The surface this minibinder covers is formed by helices and neighbouring loops, where hydrophobic side chains lie among charged ones. It belongs to the target, a Stress-response A/B barrel domain-containing protein.

Target sequence: MIRHIVFFSATNPDDVERIREGLMMLASIPHSTHFEVGRNLQSDAISAERVDLVVYAEFTDETALAAYKADPIYADCIALVRPLRELRIAADFKSD

Starting binder sequence: SRIVREAERILRKAERLVRAAKKAGVNVDDARVFVGVIKKQVERARTYDREDQKRYLRVVKVFFRAIKGRVKKERKKFLAALQ

Predicted structure:
Amino acid sequence: MIRHIVFFSATNPDDVERIREGLMMLASIPHSTHFEVGRNLQSDAISAERVDLVVYAEFTDETALAAYKADPIYADCIALVRPLRELRIAADFKSD
Amino acid sequence: SRIVREAERILRKAERLVRAAKKAGVNVDDARVFVGVIKKQVERARTYDREDQKRYLRVVKVFFRAIKGRVKKERKKFLAALQ
């Protein structure tokens, strides 16, 4: 099982909802076993980087993750979100 | 296909909504971007098989809801600016 986590921030705070709406199109890509977009609670005071939104997804394996990233809807999401976001940090890790 | 016709019907509704909002003086910049997303999905639905058509229609529906919400938000801003 692969856990896929991506953090985003908006350049303009008024654009957080536009970014979230764009990220929600990824839920229509069929290769994940779980997908959600979360709003950061802003509970952590230590981090220097602002995070507005979190994408969390699960994949059976790296083949499913690669197919998800190759889907045309994924490219549409990038094109919509990239002009509006400042931060994008991604991590993928294996779980049991 | 029935899925393609539904997607095309939603695109026309979205275009009419945005056109009416613009004529009323509401800022439609964000809503226009979302119409562009819908247009792309309709084009793909015309090209791909039935299973792909269903998921493109799903995106069309999501973005139509987003367009309605965005226009409502911008209409509130416009009315507030008029006092």
């Amino acid at each position: 099982m692969i856990r896929h986590i991506v953090f985003f921030s908006a350049t303009n705070p008024d654009d957080v909802e536009r970014i979230r709406e764009g990220l929600m199109m990824l839920a229509s890509i069929p290769h994940s076993t779980h997908f959600e977009v979360g709003r950061n609670l802003q509970s952590d005071a230590i981090s220097a980087e602002r995070v507005d939104l979190v994408v969390y997804a699960e994949f059976t394996d790296e083949t499913a993750l690669a197919a998800y990233k190759a889907d045309p809807i994924y490219a549409d999401c990038i094109a919509l979100v990239r002009p509006l976001r400042e931060l994008r940090i991604a991590a993928d890790f294996k779980s049991d | 296909s029935r899925i393609v016709r539904e997607a095309e019907r939603i695109l026309r509704k979205a275009e009419r909504l945005v056109r009416a909002a613009k004529k009323a003086g509401v800022n439609v910049d964000d809503a226009r971007v979302f119409v562009g997303v819908i247009k792309k999905q309709v084009e793909r639905a015309r090209t791909y098989d039935r299973e792909d058509q269903k998921r493109y229609l799903r995106v069309v529906k999501v973005f139509f809801r987003a367009i309605k919400g965005r226009v409502k938000k911008e209409r509130k801003k416009f009315l507030a600016a008029l006092q």

Every structure and binding outcome here is computed, with no measurement behind it. The binder meets the target through its second and third helices. Each design is made from, and compared with, the baseline: the best design so far, initially the starting sequence.

After F63Q, how well does this binder bind?

Prediction: Probably less well than before. F63, on the binder's third helix, rests against target M25 and L80. With glutamine there, no reliable binding pose emerges. A polar amide is probably a poor partner for these hydrophobic side chains, and the baseline keeps F63.

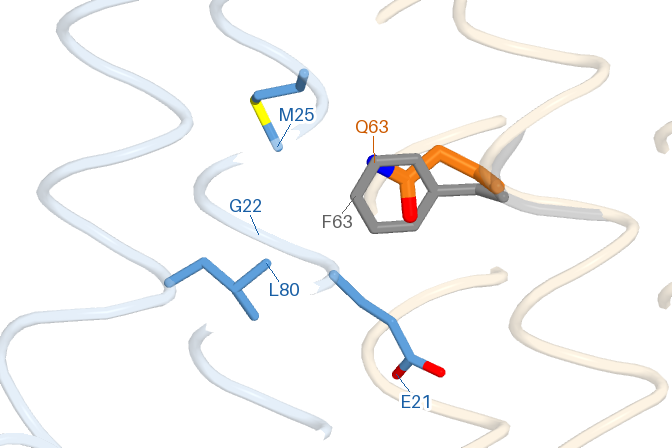
F63Q near target E21, M25 and L80, with the old side chain gray, the new one orange and target residues blue. Only one of the repeated predictions is pictured each time, with dashes for its possible hydrogen bonds; the text goes by what most predictions agree on, which may be fewer bonds.

Would K40N disrupt binding to the target?

Prediction: Yes, binding is expected to suffer. K40, on the binder's second helix, forms a salt bridge with target D76. Asparagine is shorter and uncharged, which may be why this design cannot be placed on the target with confidence.

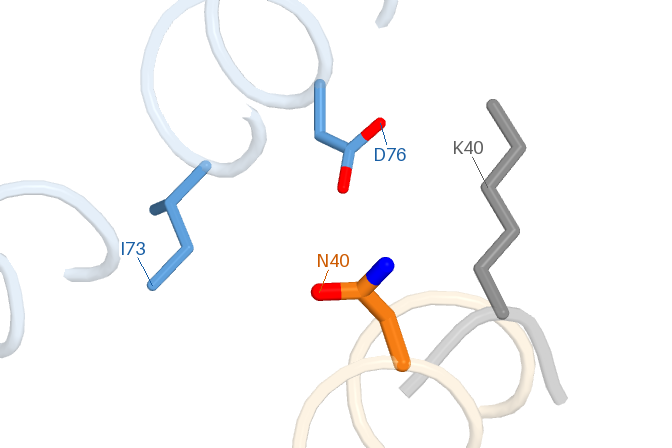
K40N beside target I73 and D76.

How is the thermodynamic favourability of binding affected by R58K, A66G and R70D together?

Prediction: It goes down. In the baseline, binder R58 only grazes target S28, while A66 lies against target E21 and R70 pairs with its charge. The new pose is uncertain. Glycine may loosen the helix, and aspartate cannot keep the bridge to E21, but their effects cannot be separated here.

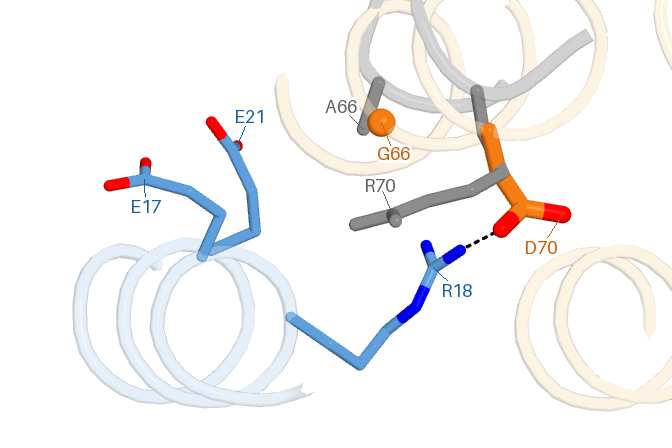
R70D and A66G near target E17, R18 and E21.

Could you assess whether R44S makes this a better or a worse binder?

Prediction: A worse binder. Binder R44 lies against target P72 and forms a salt bridge with target D76. Serine probably lacks the reach for the first role and has no charge for the second, and the design finds no convincing pose.

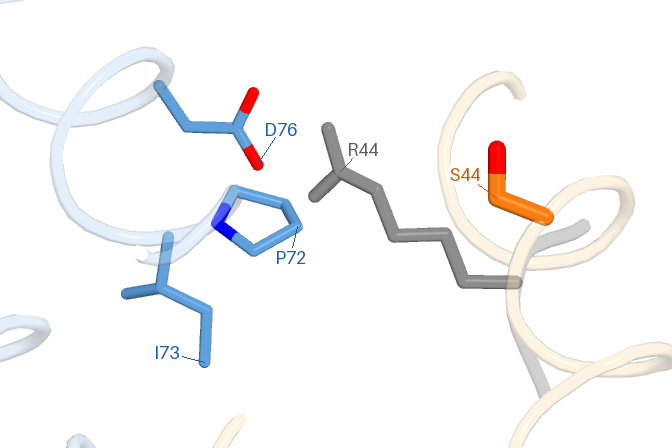
R44S beside target P72, I73 and D76.

Plainly put, does combining F34I, R44K and R55K help or harm binding?

Prediction: It harms it. Binder F34 contacts target R18, E21 and L80, R44 engages target P72 and D76, and R55 rests on target P30 while pairing with D71. Each substitution preserves hydrophobicity or charge, yet the complex becomes uncertain. Shape may therefore matter at one or more of these positions.

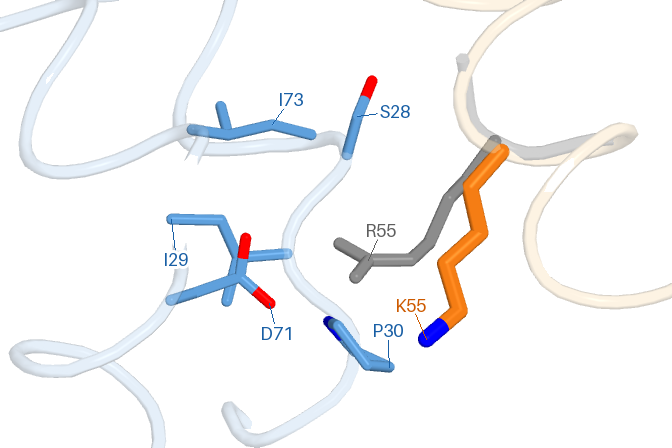
R55K near target P30, D71 and I73.

What is the expected effect of Y56F, R58Q and R70P on binding?

Prediction: They are expected to diminish it. Binder Y56 sits against target I73, R58 brushes target S28, and R70 pairs with target E21. No dependable pose shows what replaces these contacts. Proline is a plausible culprit because it interrupts a helix's backbone hydrogen bonds, though it is not tested alone.

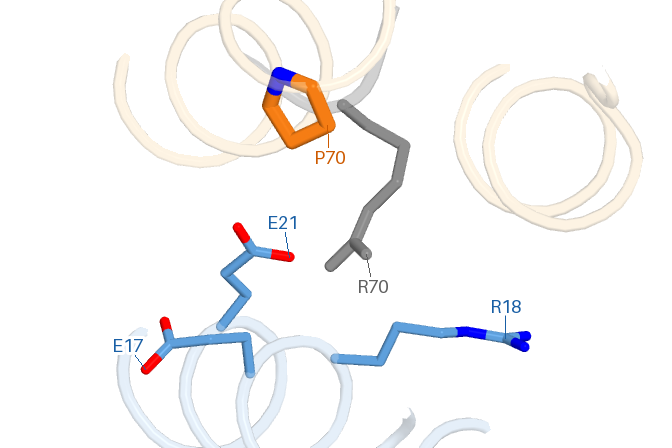
R70P near target E17, R18 and E21.

How well does the binder bind after F63V?

Prediction: Probably less well than the baseline. Valine is hydrophobic, but the design still has no trustworthy pose. Its short, branched side chain may not reach target M25 and L80 as phenylalanine does, and it is also less suited to a helix. Hydrophobicity alone seems insufficient here.

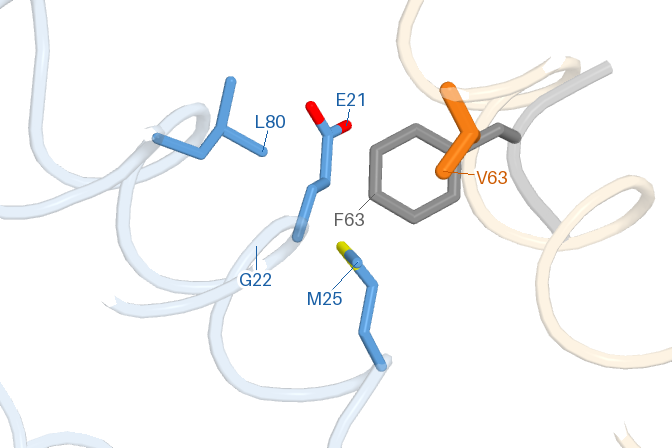
F63V beside target E21, M25 and L80.

Would R44K disrupt binding?

Prediction: Yes, modelled binding is disrupted. Lysine retains the positive charge, yet the binder's placement becomes unclear. Arginine's longer side chain, with its flat guanidinium group, may be better able to cover target P72 while bonding to target D76.

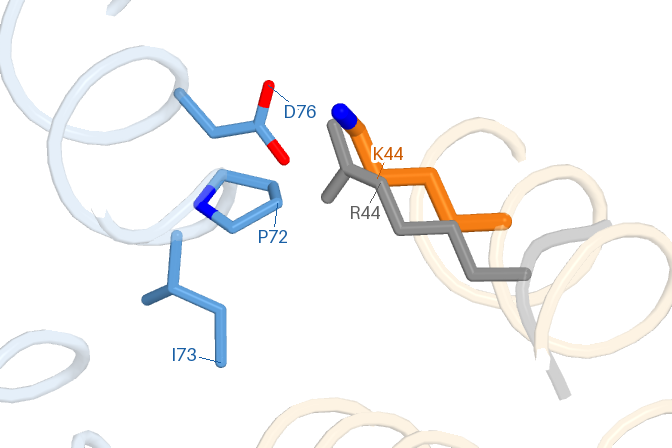
R44K beside target P72, I73 and D76.

What happens to the favourability of binding with R44N, R55Y and R58L?

Prediction: It falls. The binder gives up the charges that pair with target D76 and D71, along with the arginine that skims target S28, and no clear pose remains. The earlier single substitutions suggest that losing R44 could be enough, although the others may contribute.

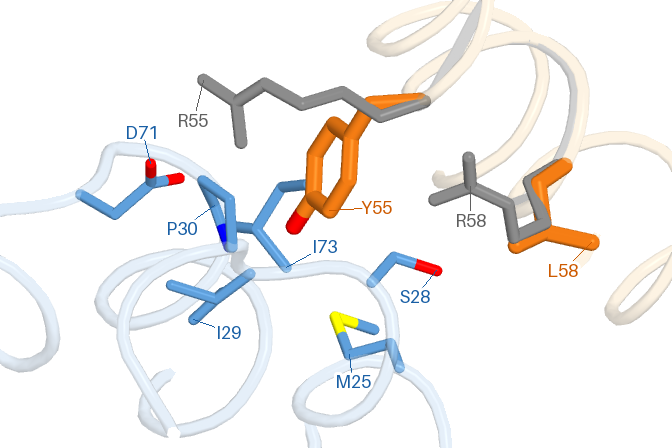
R55Y and R58L near target S28, P30 and D71.

Do Q41R, R55A and A66Y make a better or a worse binder?

Prediction: A worse one. In the baseline, binder Q41 hydrogen-bonds to target D76, R55 pairs with target D71, and A66 fits against target E21. Alanine cannot form the salt bridge, and the larger side chains might crowd the interface. Without a reliable new pose, the cause stays open.

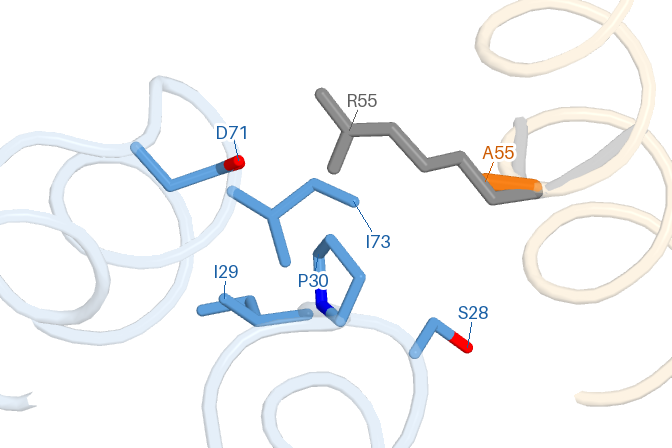
R55A near target P30, D71 and I73.

Does R58T help or harm binding?

Prediction: Neither, really. Both arginine and threonine make only glancing contact with target S28, so this binder position seems to contribute little. With nothing gained, the starting sequence remains the baseline.

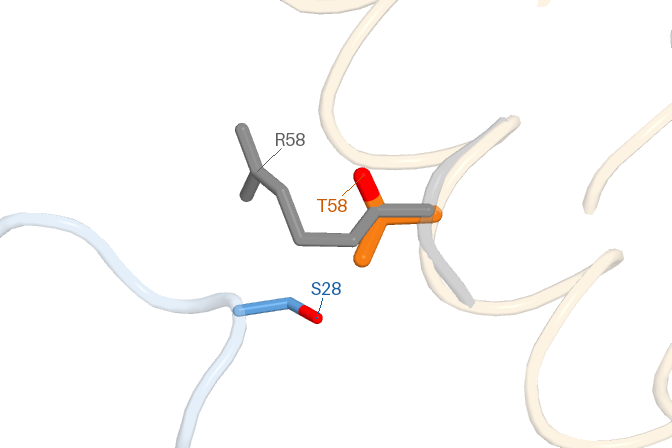
R58T beside target S28.

In short, what effect should Q41T, G69D and R70D have on binding?

Prediction: They are expected to weaken it. Binder Q41 bonds to target D76 and R70 to target E21, while G69 has no consistent partner. The new design cannot be placed reliably. Threonine may fall short of D76, and adjacent aspartates may concentrate too much negative charge near E21, but neither idea is tested separately.

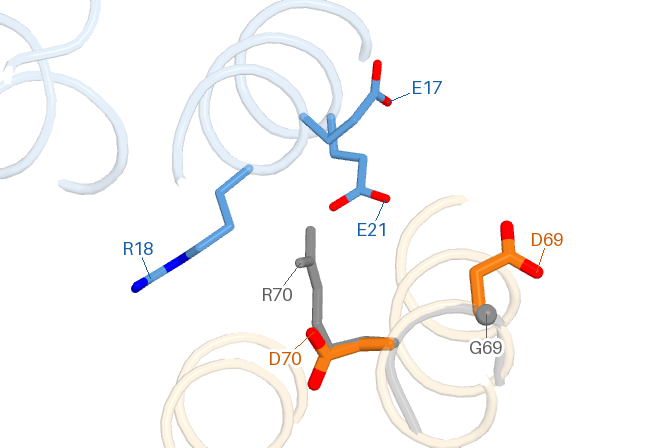
R70D and G69D near target E17, R18 and E21.

After K40H, how well does this binder bind?

Prediction: Probably less well. Histidine is shorter than lysine and mostly uncharged at neutral pH, and the pose is again unresolved. Taken with K40N, this suggests that target D76 favors a long, positively charged partner at binder position 40.

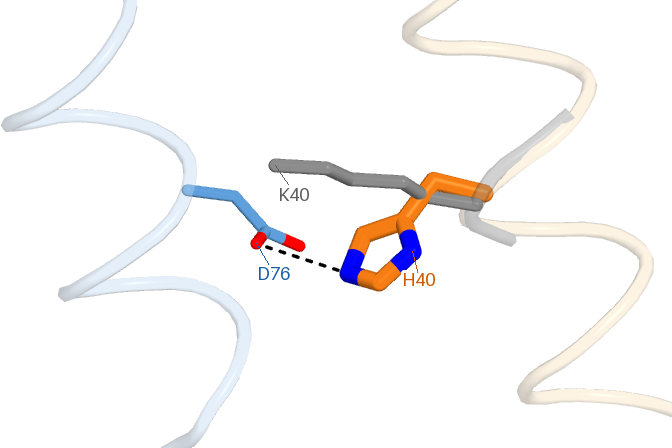
K40H beside target D76.

Would R70Y disrupt binding to the target?

Prediction: No, it enhances modelled binding. The salt bridge to target E21 disappears, and tyrosine finds no lasting contact of its own. The pose shifts, however, bringing binder V59 against target M25 and I73, and binder R55 against I73. Binder D30 loses its packing and salt bridge with target R18, and F34 leaves target E21.

The benefit may be indirect, with new hydrophobic packing outweighing the lost charge pairs. R70Y is carried into the baseline.

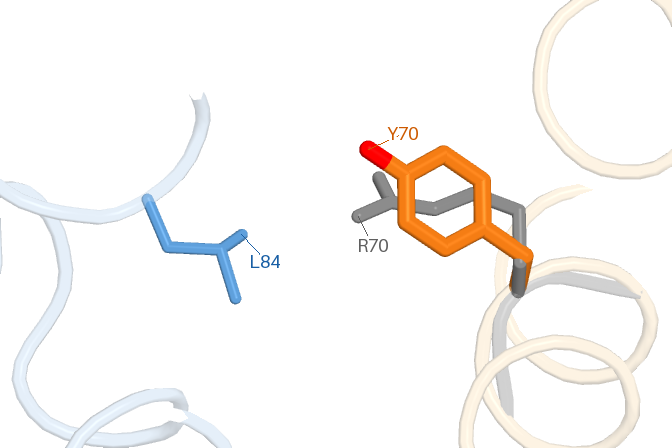
R70Y shown with target L84.

How does Q41H affect the thermodynamic favourability of binding?

Prediction: It is essentially unaffected. Histidine preserves glutamine's hydrogen bond to target D76, which may explain the tolerance. Elsewhere, binder R44 trades its salt bridge with D76 for packing against target P72, and binder V59 loses contact with D76. The baseline keeps Q41.

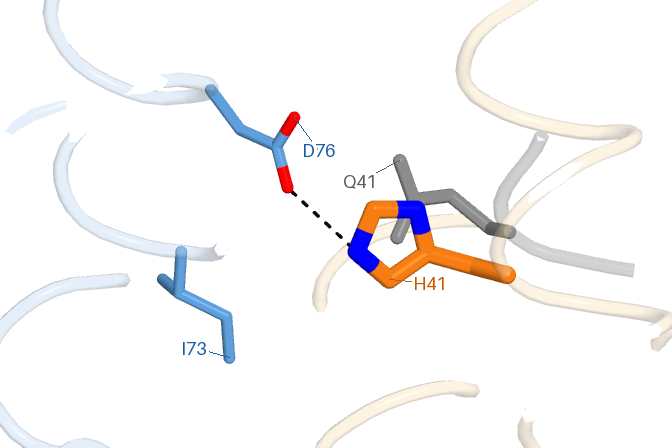
Q41H beside target I73 and D76.

Could you judge whether D30M, F63L and Y70D make this a better or a worse binder?

Prediction: A far better binder. In the baseline, neither D30 nor Y70 holds a steady contact. Now M30 lies against target R18 and L84, and D70 forms a salt bridge with R18. L63 keeps phenylalanine's contact with target M25 but not those with D76 and L80. As the pose shifts, binder F34 gains target R18 and L80, and V37 gains target M25. Binder V59 parts from target D76, and V62 from target E21 and M25.

Methionine plausibly extends the hydrophobic interface while aspartate supplies a complementary charge, but no single substitution can take the credit. Aspartate at position 70 also appears in two earlier, poorer designs, so its value may depend on its surroundings. All three substitutions enter the baseline.

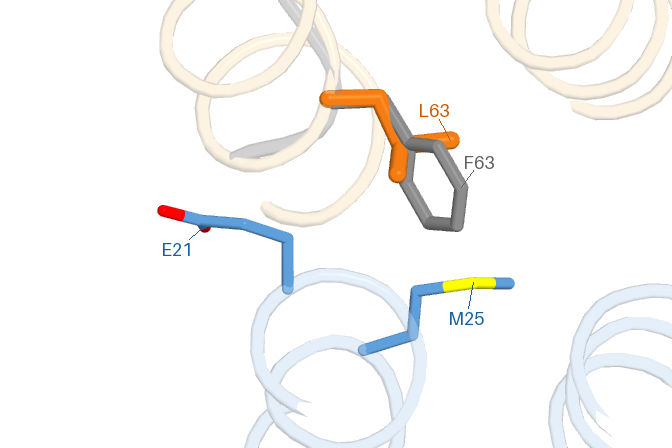
F63L beside target E21 and M25.

Plainly, do R55L, R65K and K77V help or harm binding?

Prediction: They harm it greatly. Binder R55 pairs with target D71 and rests against I73, K77 pairs with target D14, and R65 has no regular contact. The design yields no credible pose. Removing salt bridges from widely separated parts of the third helix is a likely cause, though the share of each is unknown. The baseline stands.

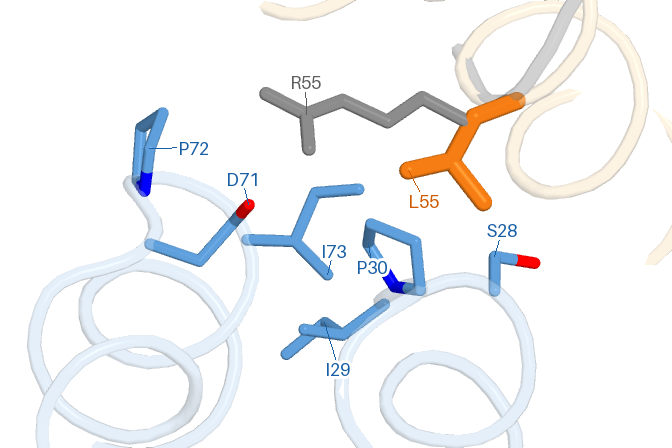
R55L near target P30, D71 and I73.

What is the expected effect of V37F on binding?

Prediction: Little or none. Binder V37 touches target M25, whereas phenylalanine reaches target D76, A79 and L80. Binder M30 also gains target L80, and K40 gains a salt bridge with target D76. These additions may merely offset the lost M25 contact, and the baseline keeps valine.

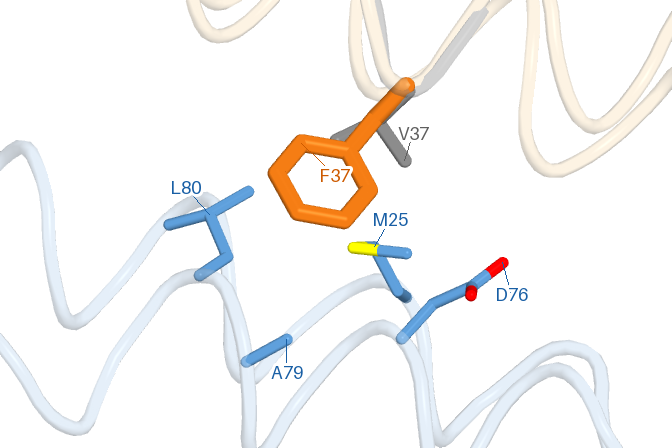
V37F among target M25, D76, A79 and L80.

After Y48A, how well does this binder bind?

Prediction: Probably better than before. Position 48 lies in a binder loop, where neither side chain contacts the target consistently. Elsewhere, binder M30 gains packing against target L80, and R58 loses a hydrogen bond to the backbone of target S28. These contacts do not clearly explain the improvement. Y48A joins the baseline.

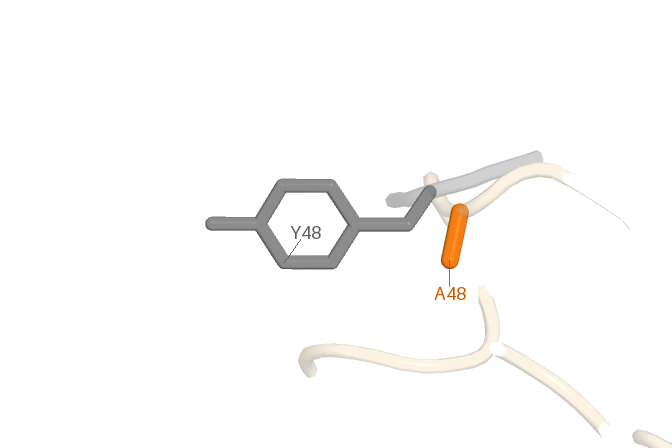
Y48A, with no target residue near enough to be drawn.

The best design overall carries D30M, Y48A, F63L and R70D relative to the start, and is predicted to bind far better, with a confidently modelled interface.

Final binder sequence: SRIVREAERILRKAERLVRAAKKAGVNVDMARVFVGVIKKQVERARTADREDQKRYLRVVKVLFRAIKGDVKKERKKFLAALQ

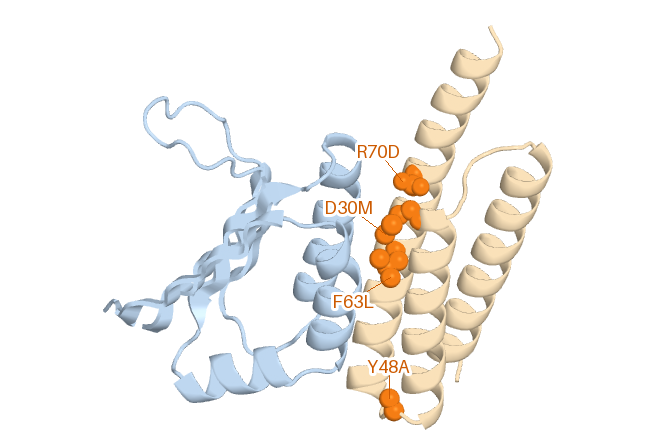
The whole final complex, with the target pale blue, the binder pale orange and side chains that differ from the start as orange spheres.

Against this target, the predictions favor a hydrophobic centre bordered by matching charges. Binder M30 and F34 cover target L80 and R18, with M30 also reaching L84. Binder V37, V59 and L63 gather around target M25, Y56 and V59 meet target I73, and V62 and A66 rest on target M24 and E21, respectively. Binder position 63 appears to need a sizeable hydrophobic side chain, such as phenylalanine or, in the final setting, leucine.

Around this centre, the predictions favor lysine at binder position 40, arginine at 44 and a hydrogen-bonding glutamine or histidine at 41, all facing target D76. Binder R55 and K77 pair with target D71 and D14, while binder D70 and E74 pair with target R18, though none of these pairings is tested alone.

The predictions argue against glutamine or valine at binder position 63, against shortening or neutralizing K40, and against replacing R44 even with lysine. Introducing proline or glycine into the third helix also looks risky, on the weaker evidence of combined substitutions. There is more freedom at positions 37 and 58, and alanine is favored over tyrosine at loop position 48, even without a steady contact with the target.